The target was ribulose-5-phosphate 4-epimerase from Gammaproteobacteria.

Target sequence: MTEQQLREEMVQIGASLFSRGYATGSAGNLSLLLPDGNLLATPTGACLGELQAQRLSVVTLQGEWISGDKPSKEVTFHRAVYLHNPACKAIVTCTATI

Starting design, an 80-residue minibinder: LHFFKDAHFFQFVKPEDLDDPENGVLIEAHLNKDGSLSATIYTLRDGEITDVRREKSLKRAMKRYAGDDSKFDFAELLLN

Co-folded model of the target and the binder:
């Protein structure tokens, strides 16, 4: 898949999780591996139901913020998981609703 | 969506009400081929994974590490 297709898929997944009650307000975050090996991640404070494909954060596996809005702080552990498990290509972090 | 087929689902559990993304416990949920739900538990210390363990029961892992049962329904999410 292209980077643009992956950005649009992340937006759709965020909207789905939000509508199903898995991420209320600014809770929860997503990331995925881009073809170039960098991470595409949801920005800090972003509502998963209101993601904008062009504002998504790009971060290196070393934790360097490259582009987009400021990444979620939890991308710190997303990178640790990707480095630990090479088979992992996408991460969903969800929080309980009330 | 292709993303869901490859996604790994986590709950991050912090020891206190601190906004500390570098320390805590990660609970990764797994849907096994037989339909059962299991977990992998990661200890995160200063941004690094320092321990990894498997739990045969996701429900037991959630109760042990997250306290009361999470309202997050991994079975619904992973099956749909």

Every structure and outcome here came from computation, and none was measured.

The first candidate, F9S+L44F+D73Y, ranked far lower than the starting design. Binder F9, in the first strand, had rested against target V92, which serine hardly reached. F44 added target A80 to its contact with F77, while Y73 leaned on target Y22 without the old backbone hydrogen bond. Losing hydrophobic cover at position 9 may have outweighed the gain at 44. The start remained the reference, the design to beat.

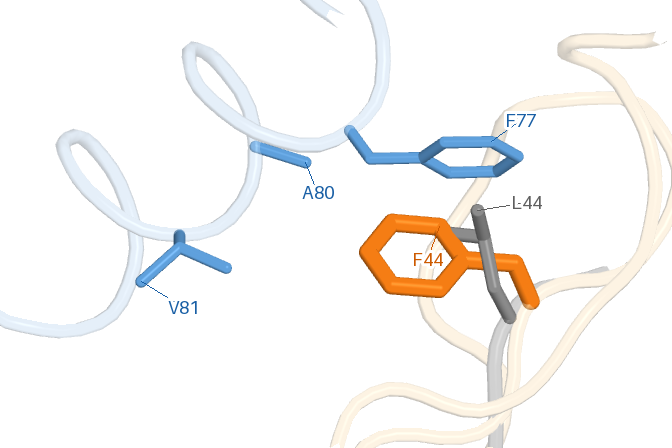
L44F beside target F77, A80 and V81, with the old side chain gray, the new one orange and target residues blue. Dashes in these pictures mark polar contacts in a single prediction; the text goes by what most predictions agree on, which may be fewer bonds.

F72V+L77E, both in the binder's third helix, ranked higher. Valine gave up the contacts F72 had made with target Y22 and C94. Where leucine had touched target L17 and Y22, glutamate formed a salt bridge with R20 and a hydrogen bond to Y22. The binder's first strand also drew onto target C94, including a new backbone pairing from F12. Either the charge match or the closer strand could have helped. This became the reference.

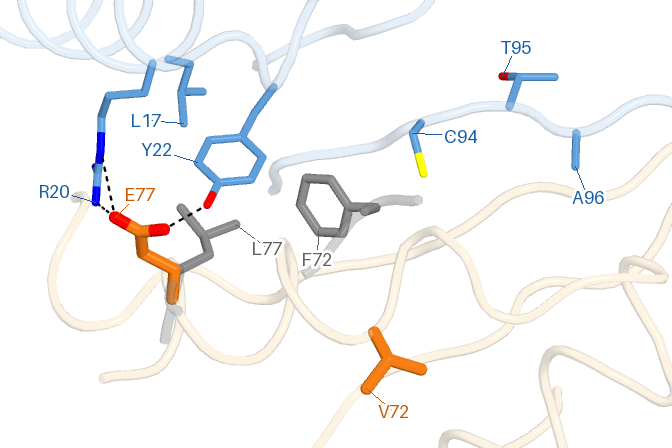
L77E and F72V near target L17, R20, Y22 and C94.

Y42I+D73L+E77P was predicted to bind much more weakly. Binder positions 42 and 73 had little contact before or after. Proline still touched target Y22, but lost the hydrogen bond and the salt bridge to target R20, and binder K14 lost its backbone pairing with target A96 and I98. Proline has no amide hydrogen, so it may also have disturbed the helix.

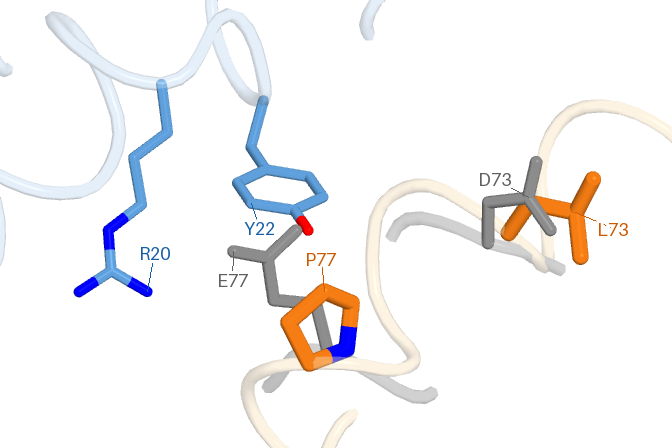
E77P and D73L with target R20 and Y22.

H8Q+D73L underperformed in silico. Glutamine kept the strand's backbone bonds to target A90 and V92 and added a hydrogen bond to N85, while L73 stayed clear of the target. Farther along, however, binder F12 lost its pairing with target A96, and V13 left target I98. The new polar bond apparently did not make up for a looser strand end.

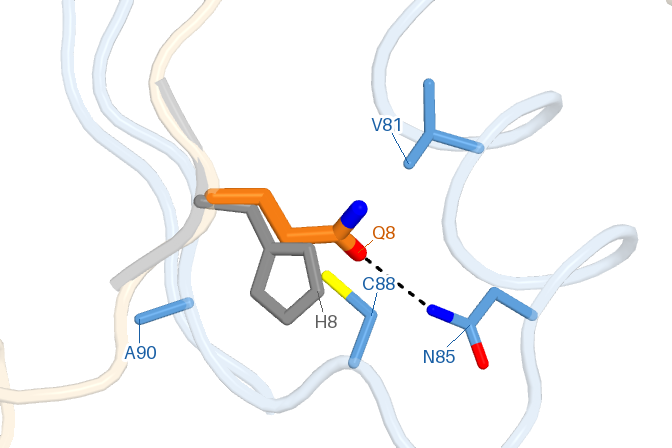
H8Q among target V81, N85, C88 and A90.

V72P+D73L+E77P ranked lower as well. Binder position 72 still made no lasting contact, and L73 reached target C94. P77 only grazed target R20, without the salt bridge or the hold on Y22, and binder F9 and Q11 slipped off target C94. Again, proline in this helix looked costly, though it was never tried alone.

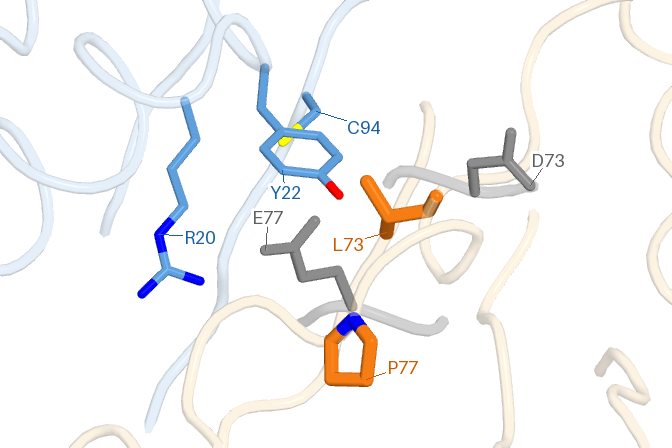
E77P and D73L near target R20, Y22 and C94.

Q11E+F12R was predicted to bind more weakly. In the binder's first strand, E11 traded contact with target C94 for a hydrogen bond to the A96 backbone. R12 stayed against target F77, as phenylalanine had, and added a salt bridge to E74. Yet binder K14 came unpaired from target A96 and I98, suggesting that the extra polar bonds were worth less than the strand pairing.

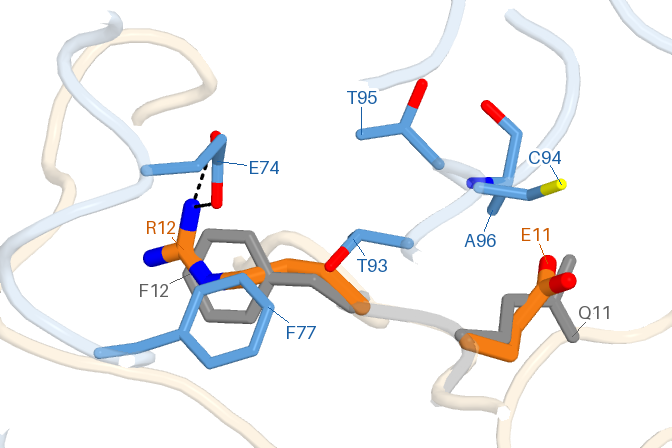
F12R and Q11E with target E74, F77, C94 and A96.

With F3N+I49Y+Y65V, the design ranked far lower. Binder N3 kept the backbone bond to target E9, Y49 met target A80 and H84 as isoleucine had, and position 65 still only brushed target I98. Binder L44 lost target F77, but these small shifts did not explain so large a drop.

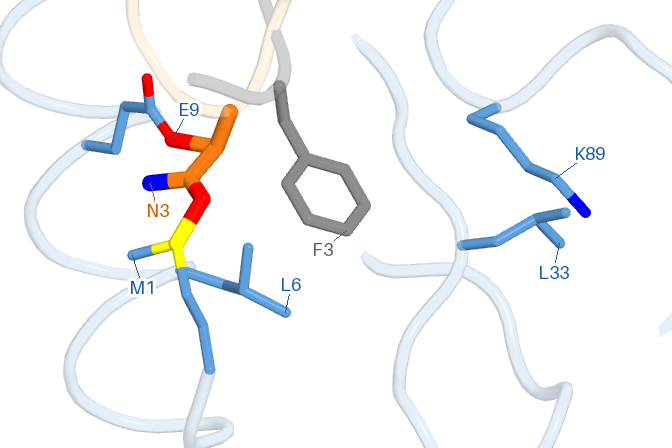
F3N near target L6, E9 and K89.

F10L+E22L+E77M ranked about level with the reference. Binder L10 lost target I91 but kept V81 and the backbone pairing, and L22, in a loop, had little hold left on target T76. Methionine lay against target R20 and Y22 without glutamate's polar bonds. The salt bridge to R20 therefore seemed dispensable, at least in this combination. The reference stayed.

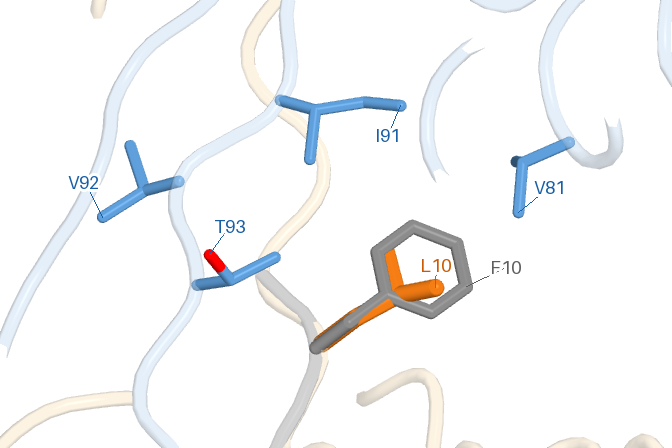
F10L beside target V81, I91 and V92.

F12Y+V13S+I49A underperformed badly in silico. Binder Y12 added contact with target E74 but lost its backbone pairing with A96. Serine surrendered valine's contact with target I98, and alanine lost target H84 and scarcely reached A80. Binder K14 came unpaired too. Shrinking the hydrophobic side chains probably hurt, although the tyrosine could have contributed.

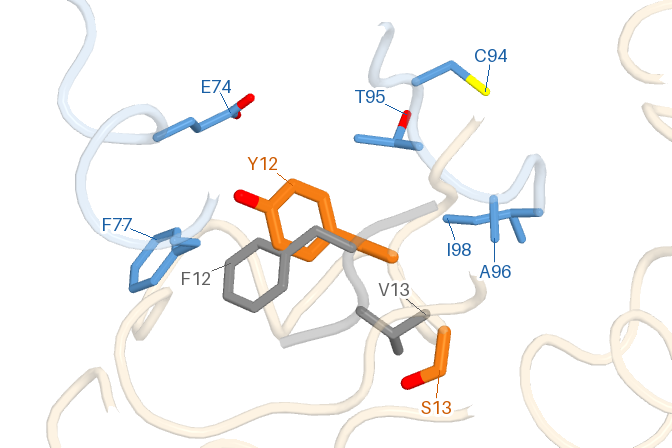
F12Y and V13S with target E74, F77, A96 and I98.

F9D+F10L was predicted to bind far more weakly. The phenylalanines had covered target V92, C94, V81 and I91, whereas their replacements merely skimmed V92. Backbone pairing failed at binder positions 10 and 12. Since F10L had been tolerated in other company, the likelier cause was aspartate, a charged residue that favors neither strands nor a nonpolar surface.

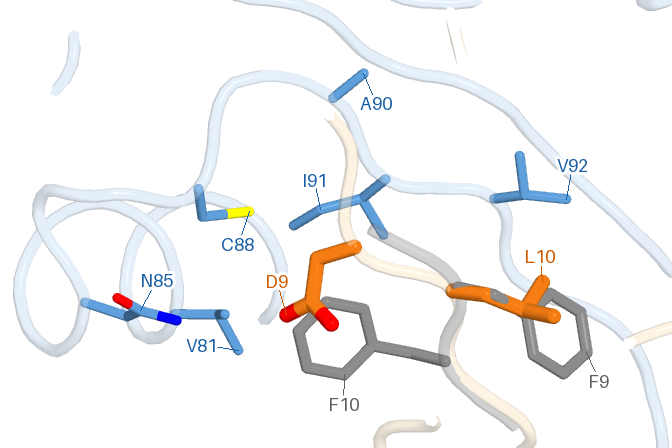
F10L and F9D near target V81, I91 and V92, with the old binder laid onto the new pose.

P21A+E76Q+L78V outperformed the reference in silico and replaced it. In the binder's loop, position 21 moved from target K73 and T76 to E74, and D19 gained a backbone hydrogen bond to target K73. Position 76 remained out of steady contact, and V78 touched target V92 as leucine had. Binder F4 gained a backbone bond to target E9, and binder F74 reached target C94, though binder E77 lost its hydrogen bond to target Y22. Removing proline may have let the loop settle, but no change was tested alone.

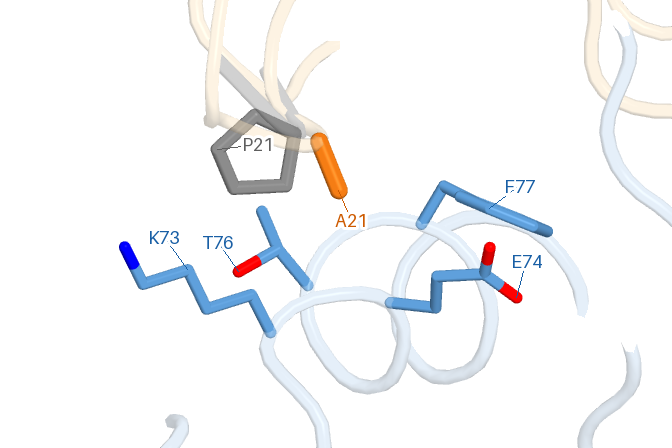
P21A with target K73, E74, T76 and F77.

L1R+H8V+F10Q ranked far lower. Arginine abandoned the contacts that binder L1 had made with target Q12 and I13, and binder H2 and F3 lost their backbone bonds to target E9. V8 and Q10 preserved the strand pairing, with valine adding target I91 and glutamine losing V81. Polar side chains at 1 and 10 plausibly suited these largely hydrophobic sites poorly.

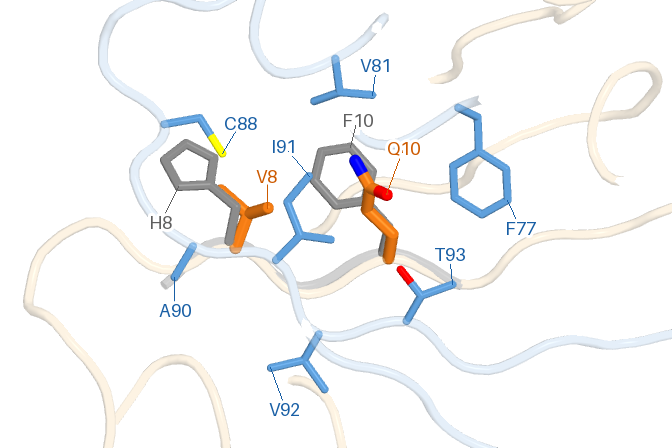
F10Q and H8V among target V81, C88, A90 and I91.

H8W+F9M+D19W performed much like the reference in silico and was not kept. Binder W8 spread beyond target C88 to N85 and A87, while M9 touched target V92 and C94 more lightly than phenylalanine. W19 rested on target K73 in place of aspartate's salt bridge and backbone bond. Gains and losses may have cancelled.

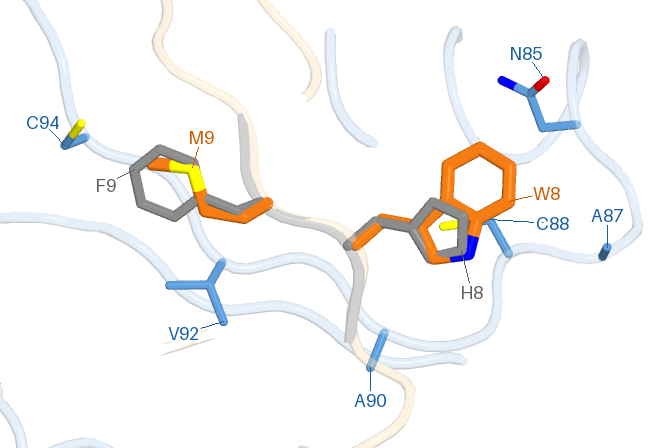
H8W and F9M near target N85, A87, C88, V92 and C94.

F9Y+K14L was predicted to bind much more weakly. Binder Y9 kept target C94 but lost V92, while L14 retained lysine's backbone pairing and added target F77. In the binder's first helix, F3 left target L6 and K89, and F4 lost its bond to target E9. The tyrosine hydroxyl may have fitted poorly on a nonpolar patch, though leucine could not be cleared.

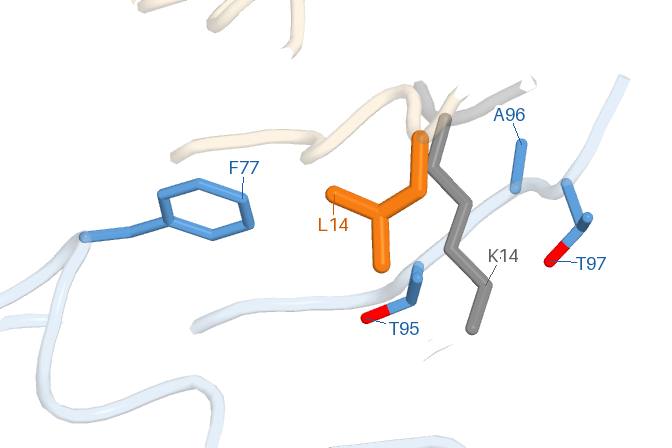
K14L with target F77, T95, A96 and T97.

H8Q+H30N+V78L ranked lower. Binder Q8 and L78 kept their predecessors' contacts, and position 30 had no lasting contact either way. Binder F4, however, lost its hold on target E9 and M10 and shifted toward L17. Restoring the larger leucine might have nudged it, but H8Q had also appeared in an earlier weaker candidate.

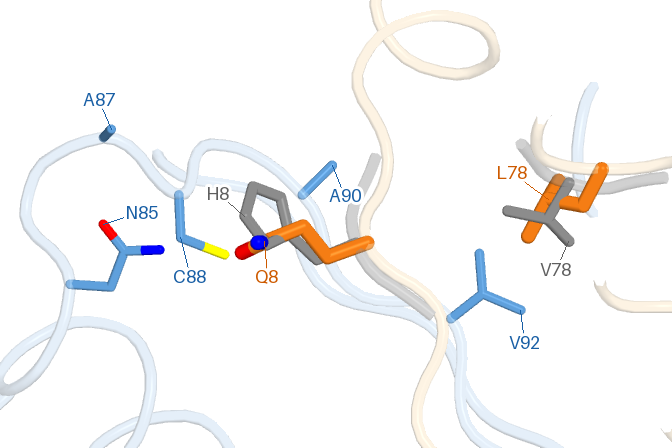
H8Q and V78L near target C88, A90 and V92.

L26W+K71L underperformed in silico. In the binder's second strand, tryptophan extended leucine's contact with target F77 to E74, H78 and T93, while L71 touched target C94 as lysine had. Meanwhile, binder L1, H2 and F3 lost contacts with target I13, E9 and L6, respectively. The bulky ring may have gained local contact by displacing the binder's N-terminal end.

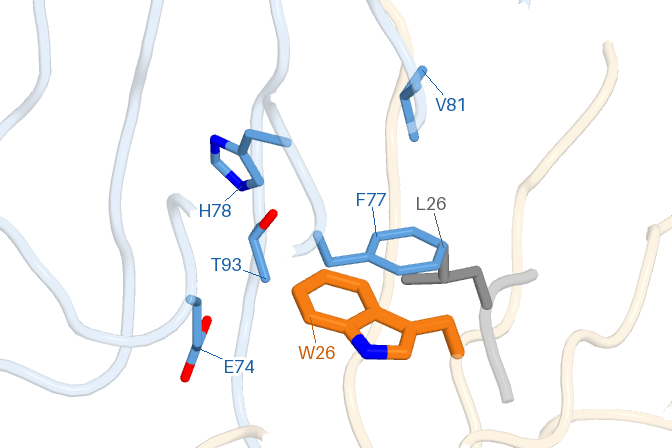
L26W among target E74, F77, H78 and T93.

F12Y+K14I+A66L ranked far lower. Binder Y12 added target E74 and T95, I14 moved from target T95 to T97, and both kept their backbone pairing. Position 66 still only grazed target A96 and I98. Binder F3 shifted off target L6 and K89, and F4 lost its bond to target E9, but the contacts at the changed sites did not explain the size of the drop.

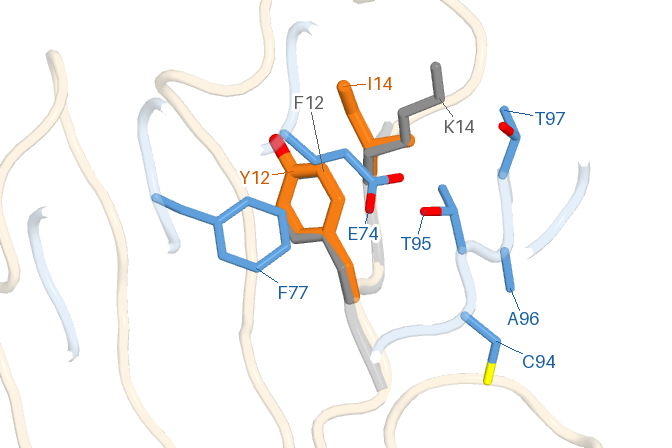
F12Y and K14I with target E74, F77, T95 and T97.

The best design overall carried F72V+L77E and P21A+E76Q+L78V. It ranked far higher than the start, with a confidently predicted interface.

Final sequence: LHFFKDAHFFQFVKPEDLDDAENGVLIEAHLNKDGSLSATIYTLRDGEITDVRREKSLKRAMKRYAGDDSKVDFAQEVLN

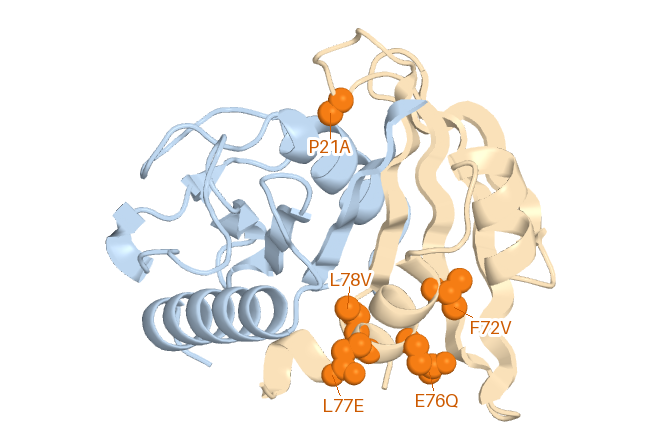
The final complex, with the target pale blue, the binder pale orange and side chains that differ from the start as orange spheres.

For this target, the predictions favor a binder strand, positions 8 to 14, paired backbone to backbone with target A90 through I98. Its side chains should be mostly hydrophobic: phenylalanine at 9 over target V92 and C94, at 10 against V81 and I91, and at 12 against F77, with valine at 13 on I98. Methionine at 9 and leucine at 10 were each tolerated in one combination.

Around that strand, the predictions favor binder L1, F3 and F4 covering the target surface around L6, I13 and L32, with backbone bonds to target E9. Binder L26 and L44 meet target F77, and binder I49 meets target A80 and H84. In the third helix, F74 and V78 cover target V92, and position 77 suits a long side chain, glutamate or methionine, against target R20 and Y22. The favored loop has D19 beside target K73 and alanine at 21.

Most changes came in groups, so the warnings are inferences. The predictions disfavor serine, aspartate or tyrosine at binder position 9, tyrosine or arginine at 12, proline at 77, and any added bulk or polar bond that comes at the expense of the strand pairing or the first helix's seat on the target.